# Nanobody substitutions against a RelE/ParE family toxin

The target is a type II toxin-antitoxin system RelE/ParE family toxin from Actinomycetes.

Target sequence: MSERGARAYRTVLRPEAQSELRKIPRGAALRILAKLTELEADPLGFHTTALVSQADRRRLRVGDYRVVYTIDNGELVVWVVHVGHRSTVYDT

Starting nanobody, numbered sequentially along the chain: QLQLVESGGGLVQAGGSLRLSCTASGSVDLEGWFRQGPGKEREFVAVIDWDEGTTYYVDSVKGRFTISRDNAKNTLYLQMNSLKSEDTAVYYCAAVNFRREVSLYWGKGTRVTVSS

This is the structural model for those sequences.
Amino acid sequence: MSERGARAYRTVLRPEAQSELRKIPRGAALRILAKLTELEADPLGFHTTALVSQADRRRLRVGDYRVVYTIDNGELVVWVVHVGHRSTVYDT
Amino acid sequence: QLQLVESGGGLVQAGGSLRLSCTASGSVDLEGWFRQGPGKEREFVAVIDWDEGTTYYVDSVKGRFTISRDNAKNTLYLQMNSLKSEDTAVYYCAAVNFRREVSLYWGKGTRVTVSS
């Protein structure tokens, strides 16, 4: 186990993302949370892109789901802003 | 802050069994097991939902692994039967608490080595 985990970012979900995560299938929800672990070591990693309309936001793809997040480098936090199916993330 | 402590890892021969435990220091709403094999990304293994005890498994472990929970001990289990060398990994307990602010918590991991 590398020491990067001790100094890695932590993941926090904003209230909207919490509500959204509760509405999706549990297996998908936990897989999304697992992929967020990859972001804790490298928040700009592959499978993520910057959102064109909101430059401080990034998108993570997990199967048919999308996770919108921001990065706080001062507190080492990945803030999850939205979670949803790929067909609905941009409508809200 | 929620603490998760795993135990039960070890060395076992192929075909053998092991039971992993994860004791939580407080309430959890969604719990599961993940594992990371040598040179691989961490992968989902199993989850038990907070509402009905409904379980989901990755296909490679279905029929061999059973996730369960003892609510009185606040302890999550993973019973691993018919172990294969491909199951060699560090196994992690993961949990979410939805009460005020959803936070993702991980245990430190417990190593399982399956020898042939």

All structures and changes in binding here are computed predictions, not laboratory measurements.

## The framework face and nearby loops

Does the E31R+G32R+D51Y variant still hold onto the target as well as the starting design?

Result: No, it is predicted to hold on less well. Binder Glu31 and Gly32 originally graze target Leu30. Arginines may suit that nonpolar spot poorly, but the variant cannot be placed reliably. The starting design remains the running best.

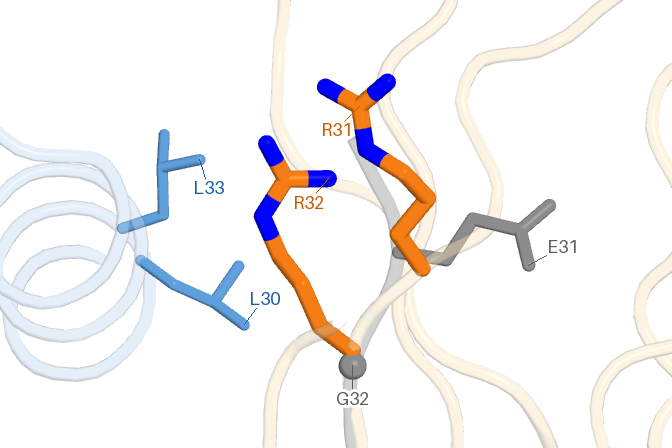
G32R and E31R overlaid on the earlier pose near target Leu30 and Leu33, with old side chains gray, new ones orange and target residues blue. Each close-up shows one of several predicted models, with close polar atoms joined by dashes; only those that persist from model to model count as bonds in the text.

Does V47K+D49G+L104H show enhanced affinity over the running best?

Result: No, predicted affinity is diminished. The substitutions remove binder Asp49's salt bridge to target Arg26 and give target Leu30 and Leu33 polar partners in place of hydrophobic ones. Any of these could matter; the new pose is uncertain.

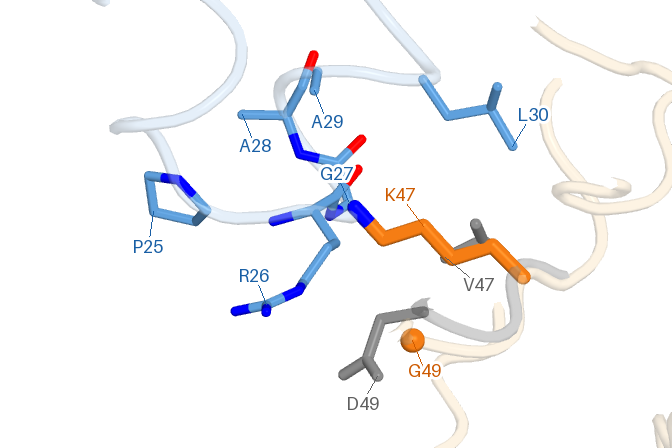
V47K and D49G overlaid on the earlier pose beside target Pro25 through Leu30.

For L30V+G32K+D51L, in which direction does binding change, if any?

Result: Downward: modelled binding deteriorates. Binder Leu30 originally rests against target Arg26 and Leu30. Valine shortens its reach and lysine adds bulk nearby, but without a dependable pose the cause stays open.

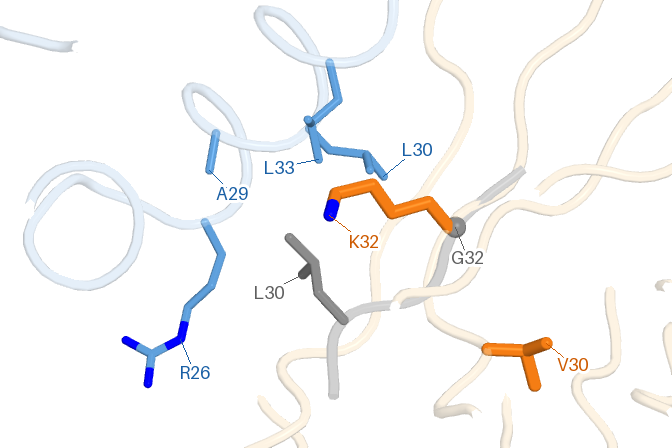
L30V and G32K overlaid on the earlier pose near target Arg26, Leu30 and Leu33.

Does G32T+F98Y+E101R hold on as well as the running best?

Result: No, its predicted hold is weaker. Beforehand, binder Phe98 lies against target Leu21 and Arg22, and binder Glu101 against target Val12. The variant's placement is too uncertain to show how the added hydroxyls or reversed charge behave.

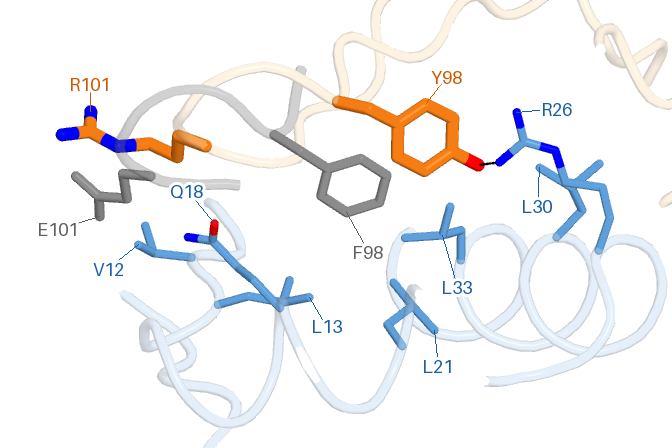
F98Y and E101R with target Val12, Gln18, Leu21 and Arg26.

Does G32Q+D51A+R99K show enhanced affinity?

Result: No, computed affinity is diminished, and no trustworthy pose emerges. Every variant replacing binder Gly32 fares worse, suggesting little room beside target Leu30, although none changes the glycine alone.

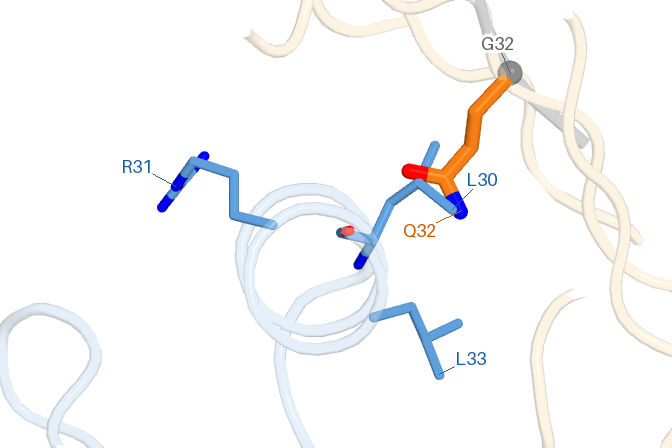
G32Q overlaid on the earlier pose near target Leu30, Arg31 and Leu33.

## The CDR3 loop and binder position 30

Which way, if any, does R100P+E101P+V102I move binding?

Result: Neither way: predicted binding is about the same, so the starting design stays. Binder Ile102 reaches target Leu21 and Leu33 but leaves Leu13. The binder also loses its contact with target Val12 and a salt bridge to target Arg26, so gains and losses may cancel.

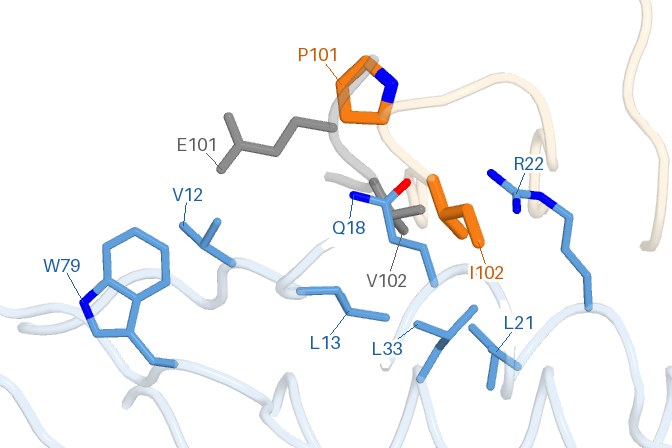
V102I and E101P with target Val12, Leu13, Gln18, Leu21 and Leu33.

Does L30A+R100Y+V102I still hold onto the target as well as before?

Result: Yes, and it is predicted to hold far better. In a shifted pose, binder Ile102 keeps valine's contacts with target Leu13 and Gln18 and adds Leu21, Arg22 and Leu33, plausibly filling this largely hydrophobic patch better. Binder Tyr100 makes a backbone hydrogen bond to target Arg22, while binder Ala30 retains leucine's partners. No substitution can be credited alone, and all three enter the new running best.

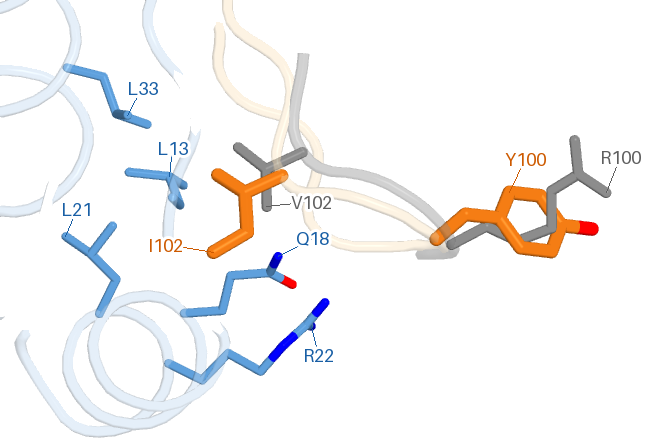
V102I and R100Y near target Leu13, Gln18, Leu21, Arg22 and Leu33, with the old binder overlaid on the new pose.

Does A30S+D51S+I102V show enhanced affinity over the running best?

Result: No, predicted affinity is diminished. Binder Val102, a methyl group smaller, no longer reaches target Leu21. Binder Ser51 also gives up the salt bridge that Asp51 now makes with target Arg26. Either loss could contribute.

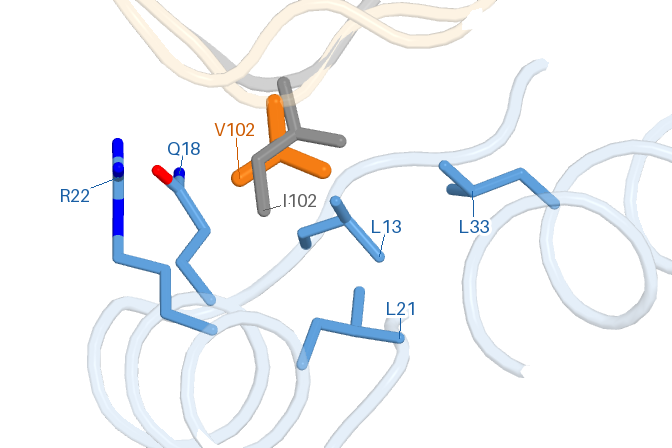
I102V among target Leu13, Gln18, Leu21, Arg22 and Leu33.

For D49Q+Y100D+I102M, what is the direction of any change in binding?

Result: Downward: modelled binding deteriorates sharply. Binder Asp100 loses the backbone hydrogen bond to target Arg22, and the flexible Met102 misses target Leu13. New hydrogen bonds from binder Gln49 to the backbone of target Arg26 and Gly27 apparently cannot compensate.

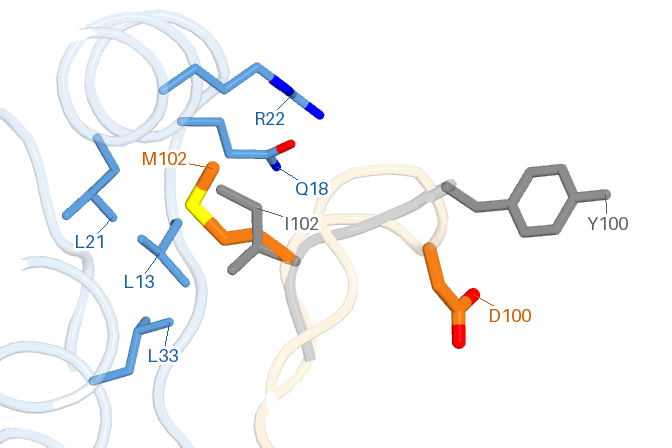
I102M and Y100D with target Leu13, Gln18, Leu21 and Arg22.

Does D29E+A30Y+I102H hold on as well as the running best?

Result: No, it is expected to hold on less well. The pose moves, and binder Glu29 lacks aspartate's salt bridge to target Arg26. Binder His102 hydrogen-bonds to the backbone of target Leu13 but leaves Gln18, Leu21, Arg22 and Leu33, perhaps because a polar ring fits that patch poorly.

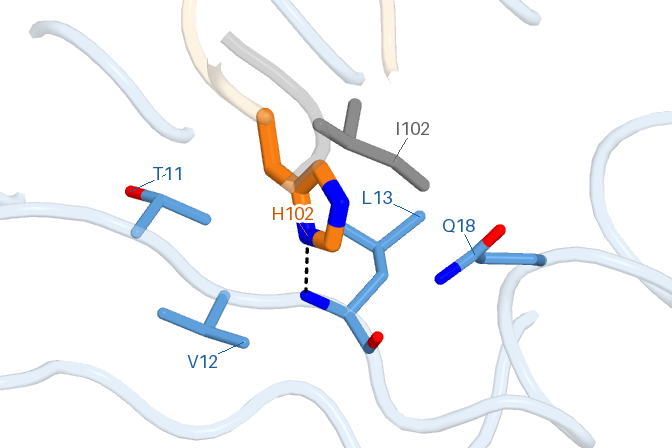
I102H near target Val12, Leu13 and Gln18, with the old binder overlaid on the new pose.

## CDR3 against the target helices

Does E31M+S103K+L104W show enhanced affinity?

Result: Yes, predicted affinity is enhanced. Binder Trp104 keeps leucine's contact with target Leu33 and adds a hydrogen bond to its backbone, which a leucine side chain cannot offer. The pose shifts, bringing binder Phe34, Glu41 and Phe44 against target Thr37, Ala41 and Ala34, respectively. Binder Met31 and Lys103 make no lasting contact, so tryptophan seems the likeliest cause. All three join the running best.

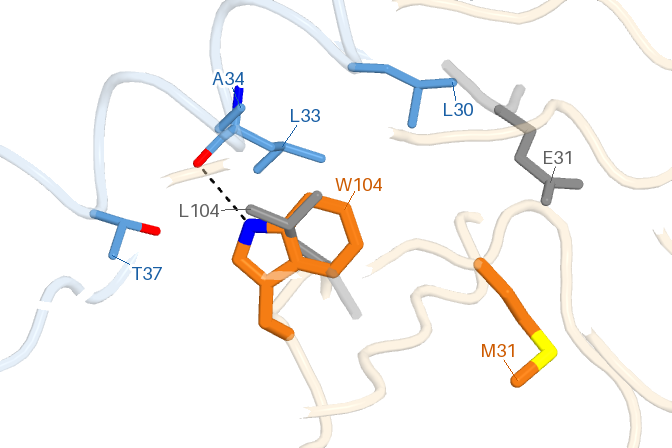
L104W and E31M with target Leu30, Leu33, Ala34 and Thr37.

Which way, if any, does Y100P+E101P+W104L move binding?

Result: Downward: computed binding deteriorates. Binder Pro100 loses the backbone hydrogen bond to target Arg22, and binder Leu104 the bond to target Leu33. The framework returns to its earlier contacts, suggesting that tryptophan supports the shifted arrangement.

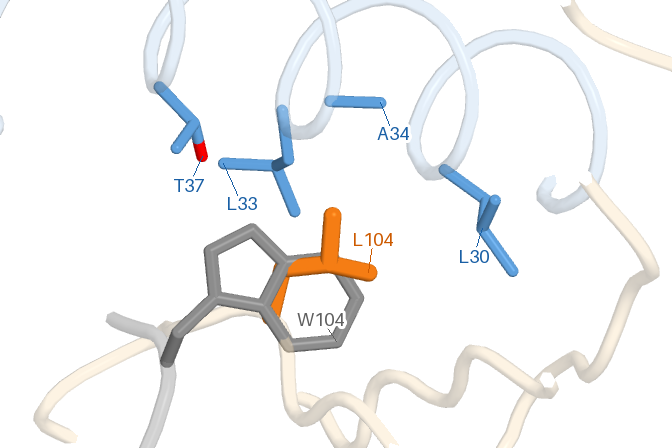
W104L beside target Leu30, Leu33, Ala34 and Thr37.

Does D29Y+Y100W+I102Y still hold on as well as the running best?

Result: No, its predicted hold is far weaker. Binder Tyr102 touches target Leu13 instead of nestling among Gln18, Leu21, Arg22 and Leu33, and binder Trp100 loses the bond to target Arg22. The pose changes, possibly because the larger rings do not fit.

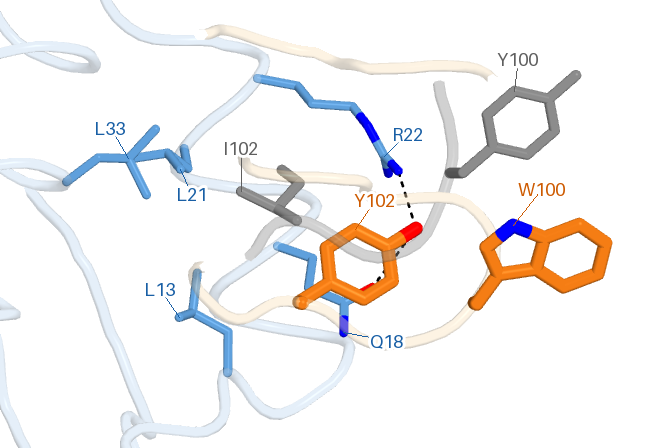
I102Y and Y100W with target Leu13, Gln18, Leu21, Arg22 and Leu33.

## Around target Arg22, Arg26 and Leu30

Does D49R+Y56F+F98Y show enhanced affinity over the running best?

Result: No, modelled affinity is diminished. Binder Arg49 replaces a salt bridge to target Arg26 with a like charge. The more polar binder Tyr98 keeps its backbone bond to target Arg22 but loses phenylalanine's contacts with target Ala29, Leu30 and Leu33. Both changes plausibly hurt.

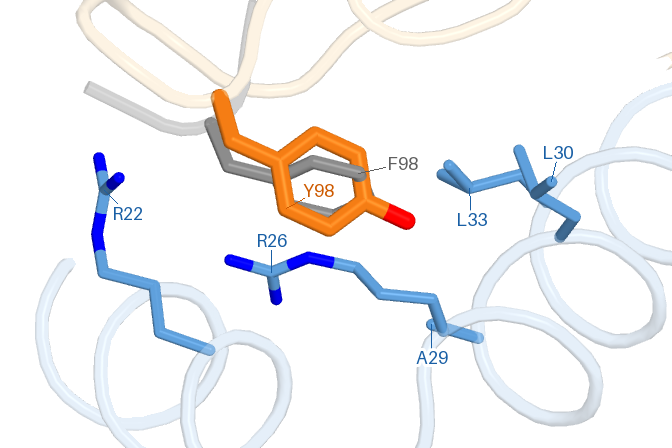
F98Y with target Arg22, Arg26, Ala29, Leu30 and Leu33.

For V47I+F98V+W104F, in which direction does binding change, if any?

Result: Downward: predicted binding deteriorates greatly. Binder Val98 only brushes the target where phenylalanine lay along a helix, and binder Phe104 lacks the ring NH to bond with target Leu33. The pose shifts, though binder Ile47 still meets target Leu30.

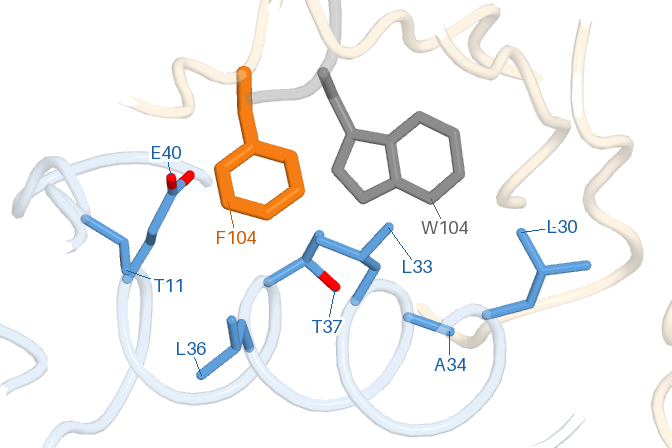
W104F with target Thr11, Leu33, Leu36 and Thr37.

Does D49N+V96Y+Y100F hold onto the target as well as the running best?

Result: No, it is predicted to hold far less well. Binder Asn49 lacks the charge that paired with target Arg26, and binder Tyr96 may crowd target Leu30 and Leu33, which valine only skims. No reliable pose is available to check either idea.

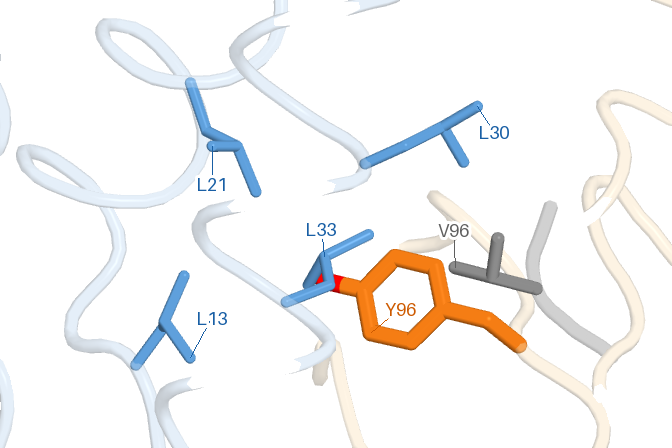
V96Y with target Leu13, Leu21, Leu30 and Leu33.

Does D29Q+V96S+E101T show enhanced affinity?

Result: No, computed affinity is greatly diminished. The replaced residues touch the target only lightly, so their own contacts do not explain the drop. The effect may be indirect: the pose shifts, and binder Phe98, Tyr100 and Ile102 lose their backbone hydrogen bonds to target Arg22 and Gln18.

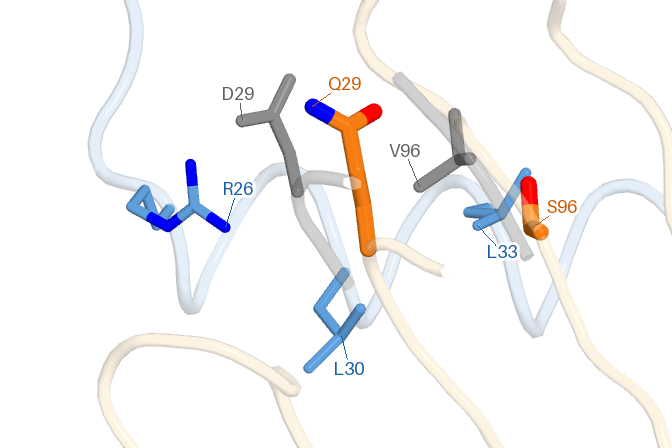
D29Q and V96S with target Arg26, Leu30 and Leu33.

Which way, if any, does F98H+Y100P+W104L move binding?

Result: Downward: predicted binding deteriorates, although the backbone bonds to target Arg22 survive. Binder His98 loses contact with target Ala29, Leu30 and Leu33, probably being too small and polar. Binder Leu104 again forfeits the bond to target Leu33, and the framework contacts revert.

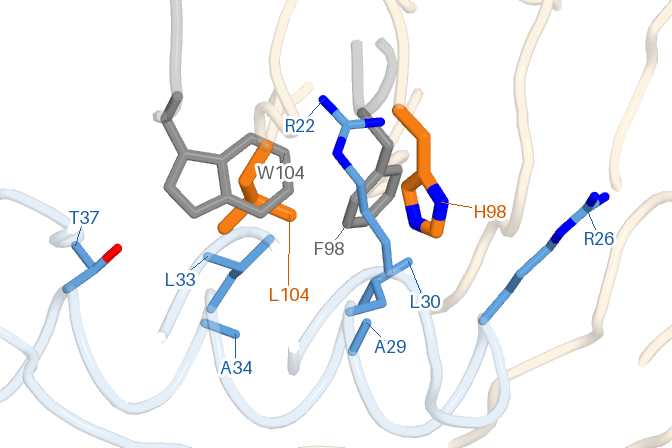
F98H and W104L with target Arg22, Arg26, Leu30, Leu33 and Ala34.

## The whole interface

The overall best design carries L30A+E31M+R100Y+V102I+S103K+L104W. It is predicted to bind far better than the start, with moderate confidence in its modelled interface.

Final sequence: QLQLVESGGGLVQAGGSLRLSCTASGSVDAMGWFRQGPGKEREFVAVIDWDEGTTYYVDSVKGRFTISRDNAKNTLYLQMNSLKSEDTAVYYCAAVNFRYEIKWYWGKGTRVTVSS

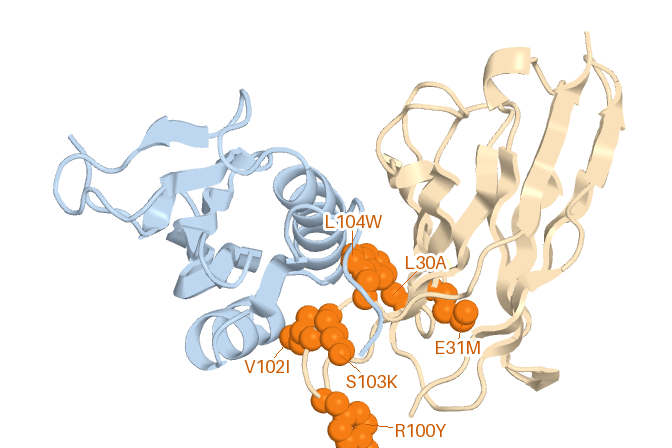
The final complex, with the target pale blue, the binder pale orange and side chains that differ from the start as orange spheres.

The predictions favor a binder whose CDR3 covers the target's exposed leucines with well-sized hydrophobic side chains. That means Phe98 along target Arg26, Ala29, Leu30 and Leu33; binder Ile102 among target Gln18, Leu21, Arg22 and Leu33; and binder Trp104 hydrogen-bonded to target Leu33. Binder Tyr100 contributes through its backbone, so the need for its ring is less certain.

Outside that loop, they favor an acidic binder Asp49 facing target Arg26, compact nonpolar Ala30 and Val47 on the binder against target Leu30, and aromatic binder Phe34 and Phe44 over target Ala34.

Because substitutions always come in groups, the cautions are inferences. On the binder, the predictions discourage replacing Gly32 or Val96, removing the negative charge at 49, putting smaller or more polar residues at 98, placing rings at 102, and disturbing the loop's backbone hydrogen bonds to target Gln18 and Arg22.